Target, glycerol dehydratase from Eubacteriales Family XIII. Incertae Sedis (possibly a single domain): MLISEGSKPAIMIHVNEKFGGENILDQICHGIEEEGIPYEVKVVNGRDHIAMAYEACQTSRLGVGIGITEGYIALHYEKLEAESPLFCISTHEDMEKIRSMGTNGARLVKRMPFKNLRE

Starting nanobody, numbered sequentially along its chain: QVQLVESGGGLVQAGGSLRLSCAASGRISSFKSEGWFRQAPGKEREFVAVVIPIIDIIDYAHSVKGRFTISRDNAKNTVYLQMNSLKPEDTAVYYCAVDQDFFLEIDSAYWGQGTQVTVSS

Backbone model:
Amino acid sequence: MLISEGSKPAIMIHVNEKFGGENILDQICHGIEEEGIPYEVKVVNGRDHIAMAYEACQTSRLGVGIGITEGYIALHYEKLEAESPLFCISTHEDMEKIRSMGTNGARLVKRMPFKNLRE
Amino acid sequence: QVQLVESGGGLVQAGGSLRLSCAASGRISSFKSEGWFRQAPGKEREFVAVVIPIIDIIDYAHSVKGRFTISRDNAKNTVYLQMNSLKPEDTAVYYCAVDQDFFLEIDSAYWGQGTQVTVSS
């Protein structure tokens, strides 16, 4: 067994450098925390929430990534095609839907049914 | 356009079993969730079971957990509902449904024509 130690298993959250929405990030993180799954936040040079989420899920040892920009949030999964995330919402949605993006990332890790984002 | 054809319904005694099938054809590549609903006379259509194949998530209505099993044959593009320990309250028209979203919901789903299941006491 020659396994190099990288980051611990975690949902990866990528936020871009110009992201000023700490309230949005807090809601997403609370959604993950409530489900009991570890996560890490990294500031990146991306501007495309989908590409950021895809890179995050490819880096995550749990295979789940979230990309957050000023305008949009994407939740992605390692087995999906790069341009086809699981979920994508505007940062202008209500805070319950924003928190549910985090919840759904954690539920994906646990293979549990997602919270409905249609409303 | 997608086409869904249910089969396997019928009359069965309480405690018996039936297996429903739903064969999908047409433009099926855009669908992410697949499953079953049912509607008893005079009642609203209710969720029964769903599978989300790409991420291996399955869920059931509480009333059927442990008795019904949803499964999928990817080669045949067919979804199955194995119904065991059937009760008279399971009597309904069973509808196959698919959705382009990971949530299988009445308002957005595409529907089959339904198959009657009747459970006699």
């Amino acid at each position: 067994m020659l396994i190099s130690e990288g980051s611990k298993p975690a949902i990866m959250i990528h936020v871009n450098e110009k992201f000023g929405g700490e309230n949005i990030l807090d809601q997403i993180c609370h959604g993950i925390e409530e489900e009991g799954i570890p996560y890490e936040v990294k500031v990146v040079n991306g501007r495309d929430h989908i590409a950021m989420a895809y890179e995050a899920c490819q880096t995550s040892r749990l295979g789940v990534g979230i990309g957050i920009t000023e305008g949009y949030i994407a939740l992605h999964y390692e087995k999906l095609e790069a341009e086809s995330p699981l979920f994508c919402i505007s940062t202008h949605e209500d805070m319950e839907k924003i928190r549910s993006m985090g919840t759904n990332g954690a539920r994906l890790v646990k293979r549990m049914p997602f919270k409905n984002l249609r409303e | 356009q997608v086409q869904l054809v249910e089969s396997g319904g019928g009359l069965v005694q309480a405690g018996g079993s039936l297996r429903l099938s739903c064969a999908a054809s047409g433009r099926i590549s855009s669908f992410k969730s697949e499953g079953w609903f049912r509607q008893a006379p005079g009642k609203e259509r209710e969720f029964v079971a769903v599978v989300i194949p790409i991420i291996d998530i399955i869920d059931y209505a509480h009333s059927v957990k442990g008795r019904f099993t949803i499964s999928r044959d990817n080669a045949k593009n067919t979804v199955y509902l194995q119904m065991n320990s059937l009760k008279p309250e399971d009597t309904a028209v069973y509808y196959c449904a698919v959705d382009q979203d990971f949530f299988l919901e009445i308002d957005s789903a595409y529907w089959g024509q339904g198959t009657q299941v009747t459970v006699s006491s």

All structures here are modelled, and every effect on binding comes from calculation rather than experiment.

## Step 1: I55Q and S108D

Q: The starting design is the first template, the design to which mutations are applied. It cannot be placed reliably on the target, so its contacts are unknown. Should the pair I55Q in CDR2 and S108D in CDR3 be considered a predicted gain-of-binding variant?

A: No, it is predicted to lose binding, and both mutations are dropped. Its placement is also uncertain. One change makes a hydrophobic side chain polar and the other adds a negative charge, but this step cannot separate their effects.

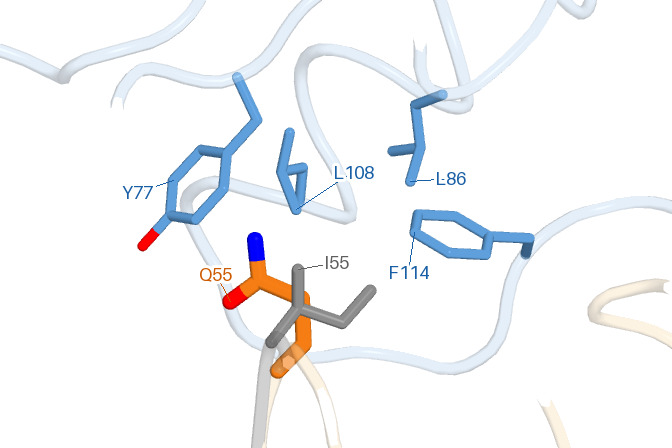
I55Q near target Tyr77, Leu86, Leu108 and Phe114, with the old side chain gray, the new one orange and target residues blue. Here and below, any dashes link polar atoms that lie close in one sampled model; some don't hold up in repeat predictions, and the text doesn't count them.

## Step 2: S108N

Q: The binder's Ser108, with no known partner, becomes a larger polar amide. Does S108N weaken or strengthen the modelled association with the target?

A: It does neither, and the template keeps serine. The binding mode stays unresolved, leaving no contacts to interpret.

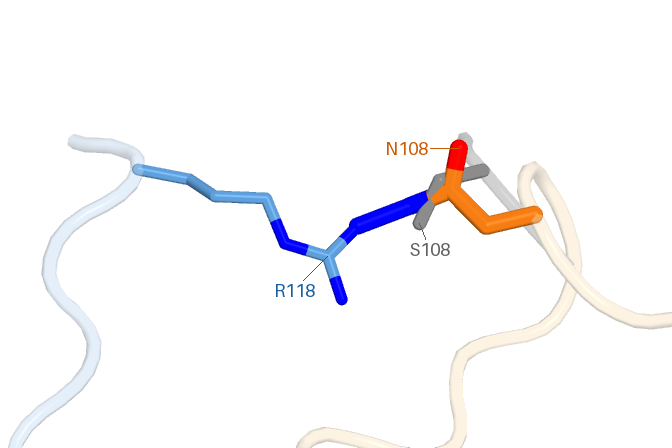
S108N beside target Arg118.

## Step 3: F102D

Q: Phe102 in the binder's CDR3 has no established contacts. Say whether replacing its ring with a carboxylate, F102D, hurts or helps predicted binding.

A: It hurts, and is discarded. No dependable complex emerges. Aspartate is costly to remove from water, so it may be a poor fit if this position faces a nonpolar surface.

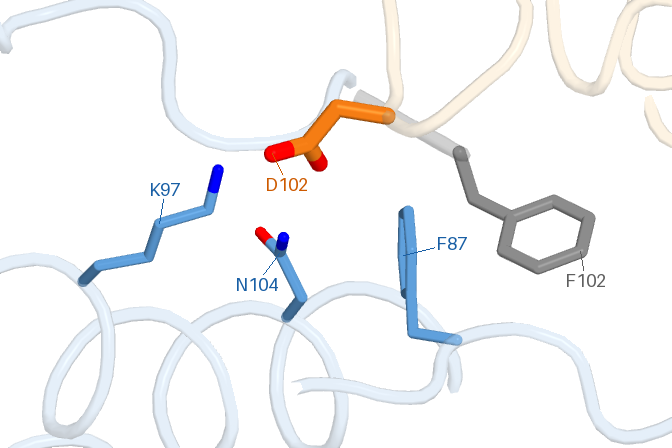
F102D with target Phe87, Lys97 and Asn104, the old binder superimposed on the new pose.

## Step 4: I54V

Q: The binder's Ile54, in CDR2 and without a known contact, loses one carbon. Should I54V count as a predicted gain-of-binding variant?

A: No, predicted binding is neutral, and isoleucine stays. Valine preserves the branched, hydrophobic character, though the placement is too uncertain to explain the result.

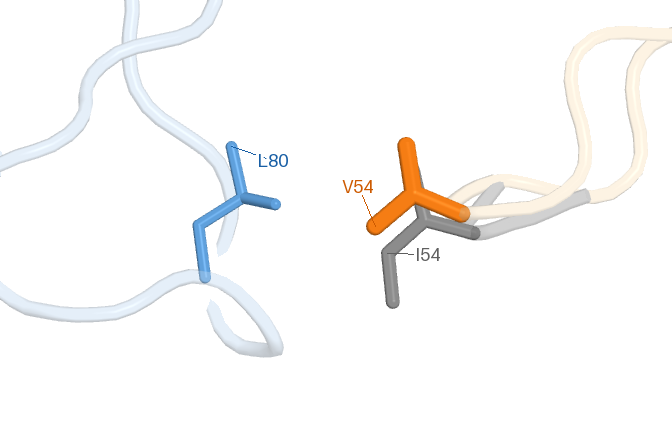
I54V next to target Leu80.

## Step 5: S108D

Q: The binder's Ser108, its surroundings still undefined, now becomes aspartate alone. Does S108D weaken or strengthen the computed association?

A: It does neither and is not kept. The model again fails to settle on an interface. Since this charge is tolerated by itself, I55Q is the likelier cause of the loss in step 1.

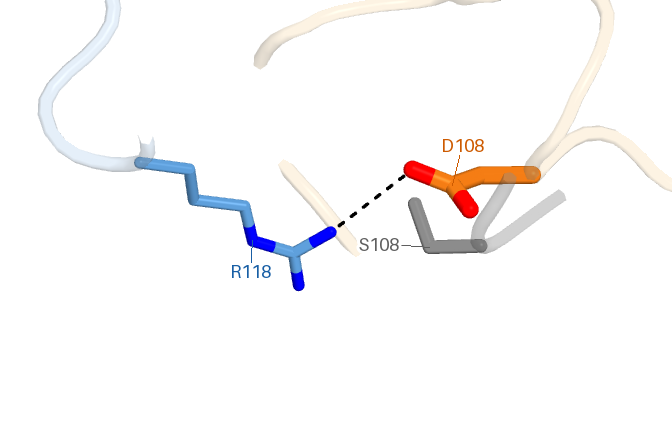
S108D beside target Arg118.

## Step 6: I57L

Q: Ile57 in the binder's CDR2 has no assignable partners. Say whether I57L, which keeps the size but moves the branch point, hurts or helps predicted binding.

A: Neither, so the template is unchanged. No trustworthy contacts appear, but the two aliphatic isomers seem interchangeable here.

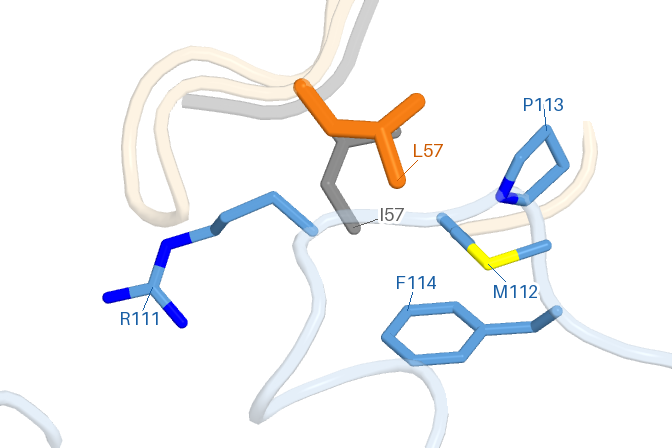
I57L with target Arg111, Met112, Pro113 and Phe114.

## Step 7: I57V

Q: The same binder isoleucine, its contacts unknown, is shortened instead. Should I57V be considered a gain-of-binding variant in the prediction?

A: No, the predicted effect is neutral, and Ile57 remains. The docking is still unreliable, but the position apparently accepts a slightly smaller aliphatic group.

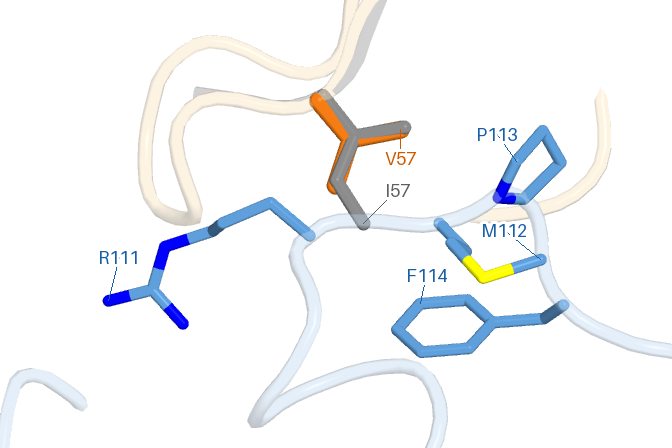
I57V with target residues Arg111 through Phe114.

## Step 8: I57W and F102I

Q: Neither Ile57 nor Phe102 of the binder has a defined partner. The first gains a large ring system and the second loses its ring. Does the I57W, F102I variant weaken or strengthen the modelled association?

A: It weakens it, and both mutations are set aside. With two changes and no credible structure, the loss could come from either or both.

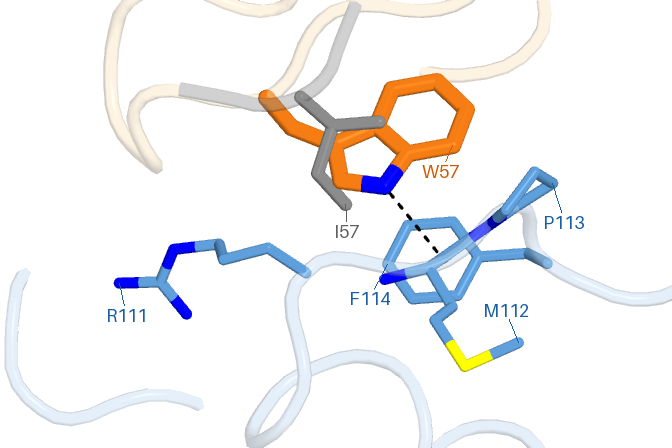
I57W with target Arg111, Met112, Pro113 and Phe114.

## Step 9: I55S

Q: The binder's Ile55, still without mapped contacts, becomes small and polar. Say whether I55S hurts or helps predicted binding.

A: It hurts, so isoleucine is retained. The complex remains ill defined. Taken with step 1, the result suggests that position 55 needs a hydrophobic side chain.

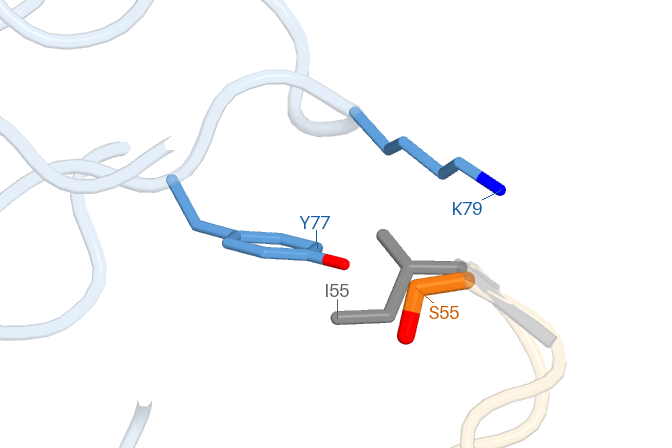
I55S with target Tyr77 and Lys79, the old binder overlaid on the new pose.

## Step 10: I57F

Q: The binder's Ile57, whose neighbors remain uncertain, takes an aromatic ring with no accompanying change. Is I57F a predicted gain-of-binding variant?

A: No, it loses predicted binding and is dropped. There are no reliable contacts to consult. Leucine and valine are tolerated while both aromatic variants fare worse, so bulk or ring shape may be the problem, although tryptophan is never tested alone.

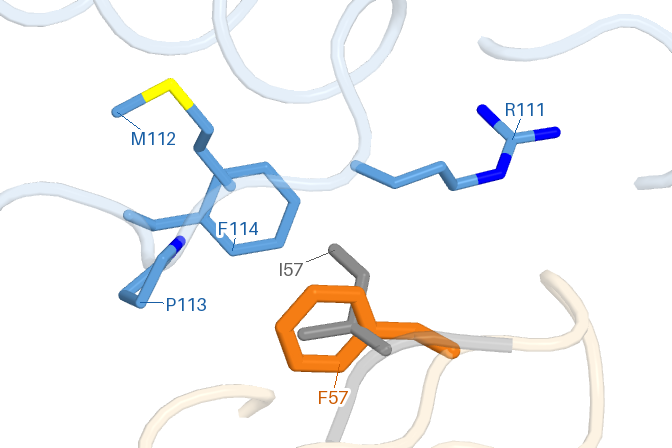
I57F with target residues Arg111 through Phe114.

## Step 11: S108G

Q: The binder's Ser108, with no confirmed contact, loses its side chain altogether. Does S108G weaken or strengthen the computed association?

A: It does neither, and serine stays. The placement remains doubtful. With asparagine, aspartate and glycine all neutral, this side chain seems to matter little in this template.

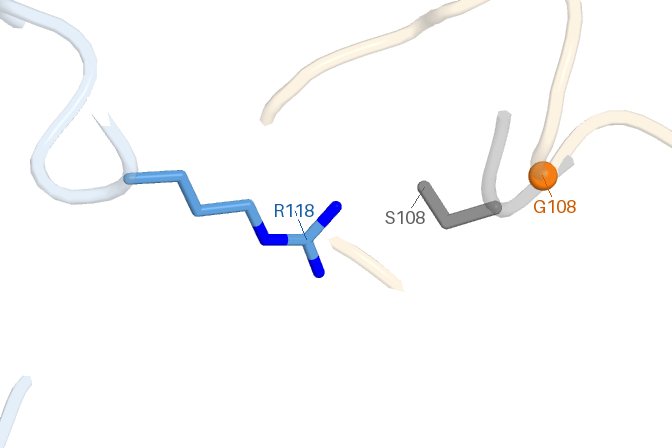
S108G beside target Arg118.

## Step 12: F103Q

Q: Phe103 in the binder's CDR3 has no known partner. Say whether exchanging its ring for a flexible amide, F103Q, hurts or helps predicted binding.

A: It helps, and the variant becomes the template. A defined interface now appears. Gln103 rests against target Phe87 and Asn116 and hydrogen-bonds to the backbone of Lys115 and Leu117. An amide can both donate and accept hydrogen bonds, which phenylalanine's ring cannot match, so it probably anchors CDR3 to this target loop.

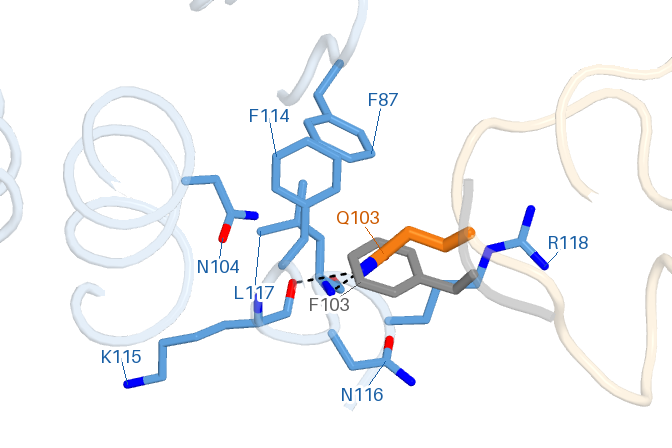
F103Q with target Phe87, Asn104 and the stretch from Phe114 to Arg118.

## Step 13: F31I

Q: Phe31, in CDR1 of the new template, makes no consistent contact with the target. Should F31I be considered a predicted gain-of-binding variant?

A: No, predicted binding is neutral, and phenylalanine is kept. Isoleucine does not engage the target either, so the position probably lies outside the interface.

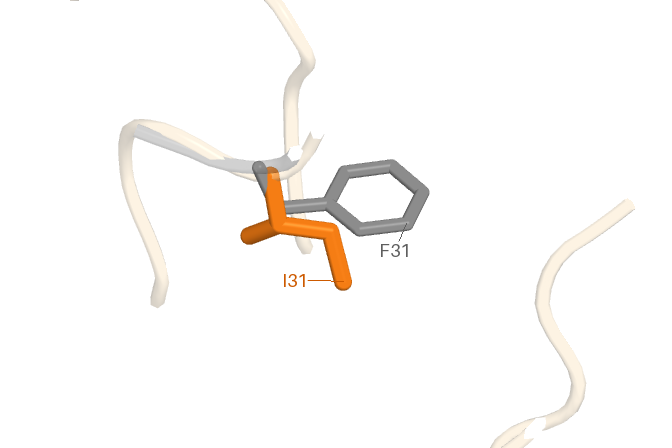
F31I, with no target residue near enough to draw.

## Step 14: F102L

Q: The binder's Phe102 lies against target Leu80 and the strand residues Leu86 and Phe87. Does F102L weaken or strengthen the modelled association?

A: It weakens it greatly and is discarded. The binder can no longer be placed with confidence. Leucine is also nonpolar, so hydrophobicity alone seems insufficient. The side chain's shape, or its influence on the loop beside Gln103, may be what matters.

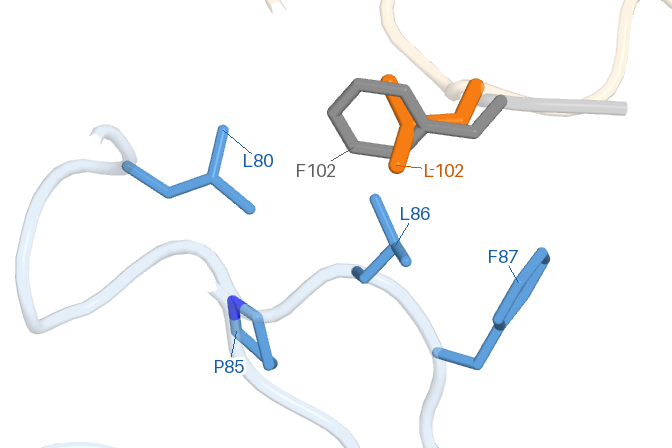
F102L with target Leu80, Pro85, Leu86 and Phe87.

## Step 15: D59Q

Q: Asp59 in the binder's CDR2 touches target Pro113. Say whether D59Q, which removes the charge and lengthens the side chain, hurts or helps predicted binding.

A: Neither, and aspartate remains. Gln59 still touches Pro113, a contact that presumably needs no charge. Binder Ile57 loses contact with target Met112, and binder Glu105 loses its hydrogen bond to target Asn116, without an evident net cost.

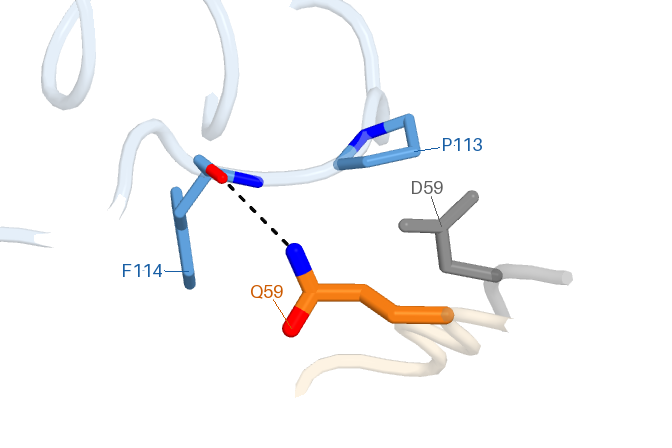
D59Q with target Pro113 and Phe114.

## Step 16: I54V

Q: In the template carrying Gln103, the binder's Ile54 sits against target Leu80. Should I54V count as a predicted gain-of-binding variant in this setting?

A: No, the prediction is neutral, as in step 4, and Ile54 is kept. Valine reaches Leu80 too, so the extra carbon seems dispensable.

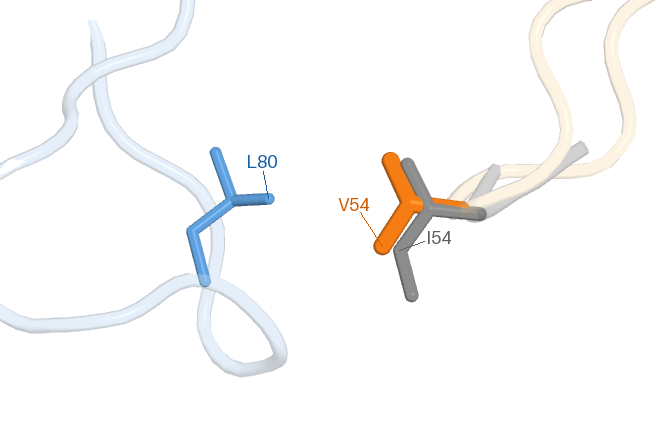
I54V against target Leu80.

## Step 17: F102P and I106E

Q: In the binder's CDR3, Phe102 contacts target Leu80, Leu86 and Phe87, while Ile106 has no lasting target contact. Does the F102P, I106E variant weaken or strengthen the computed association?

A: It strengthens it, and both mutations enter the template. Pro102 keeps Leu86 and Phe87 but gives up Leu80, and Glu106 stays clear of the target. Binder Lys32 gains a hydrogen bond to target Ser84.

Proline may stiffen the loop in a suitable shape while still offering a nonpolar ring, which leucine cannot do. Glutamate may suit an exposed position better than isoleucine. Neither is tested alone, so the gain belongs to the pair.

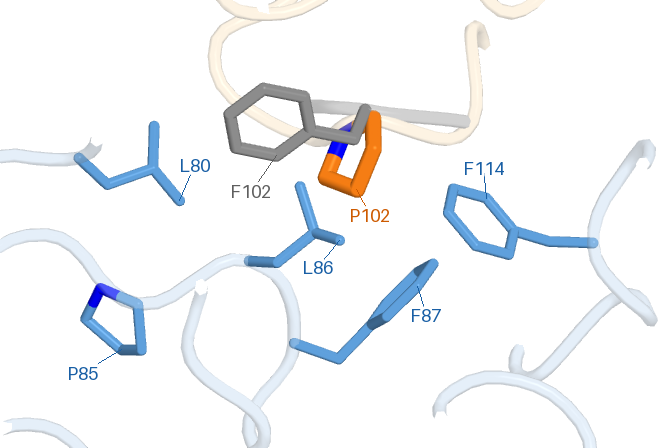
F102P with target Leu80, Pro85, Leu86, Phe87 and Phe114.

## Step 18: I55V

Q: The binder's Ile55 nestles among target Tyr77, Leu108 and Phe114, and its backbone hydrogen-bonds to Arg111. Say whether I55V hurts or helps predicted binding.

A: It helps, and is carried forward. Val55 retains Tyr77, Leu108 and the backbone bond but no longer reaches Phe114, while binder Gln103 gains contact with target Arg118. Valine keeps the hydrophobic character that serine and glutamine lack, and its smaller size may let the binder seat more closely.

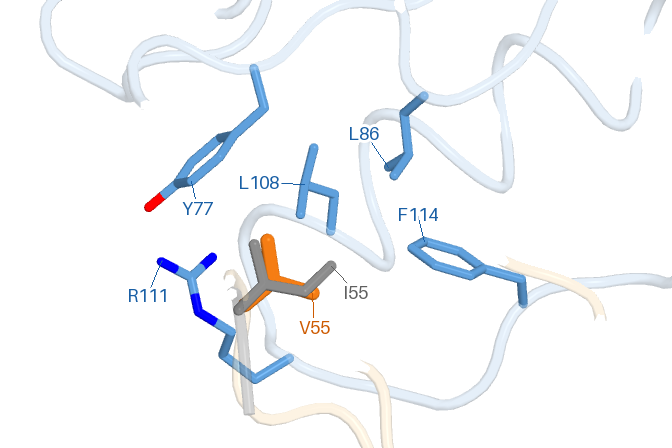
I55V with target Tyr77, Leu86, Leu108, Arg111 and Phe114.

## What the target favors

The best design carries I55V, F102P, F103Q and I106E: QVQLVESGGGLVQAGGSLRLSCAASGRISSFKSEGWFRQAPGKEREFVAVVIPIVDIIDYAHSVKGRFTISRDNAKNTVYLQMNSLKPEDTAVYYCAVDQDPQLEEDSAYWGQGTQVTVSS

It is predicted to bind far better than the starting design, and its modelled interface is of moderate confidence.

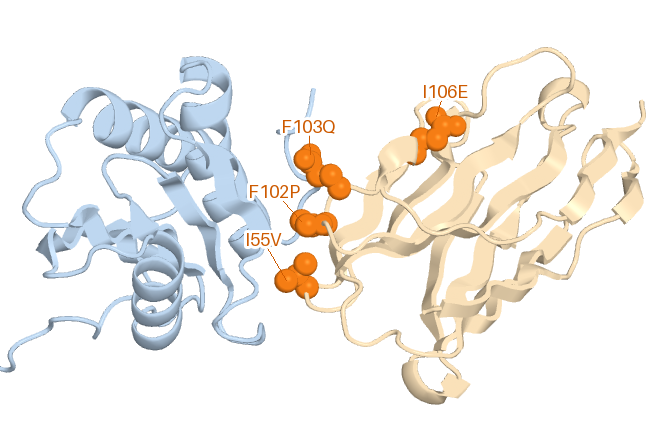
The whole final complex, with the target pale blue, the binder pale orange and the side chains that differ from the start as orange spheres.

The predictions favor a compact, hydrophobic CDR2. Binder Val55 meets target Tyr77 on a strand and Leu108 on a helix, while binder Ile57 covers target Leu108, Arg111, Met112 and Phe114. Binder Ile52 adds contact with target Phe114, and binder Ile54 with target Lys79 and Leu80. Position 55 does best with valine, and positions 54 and 57 accept isoleucine or valine.

In CDR3, the models favor glutamine at 103, hydrogen-bonding to target Asn116 and the backbone of Lys115 and Leu117. Beside it, proline at 102, introduced together with Glu106, lies on target Leu86 and Phe87. Target Arg118 forms salt bridges with binder Asp99 and Asp101, touches Glu105 and hydrogen-bonds to Ser108. Acidic side chains therefore look well suited to 99 and 101, although neither position is varied.

The predictions argue against polar side chains at binder position 55, aromatic rings at 57, and aspartate or especially leucine at 102. The mutations tried at 31 and 59, and the single changes at 108, make little computed difference.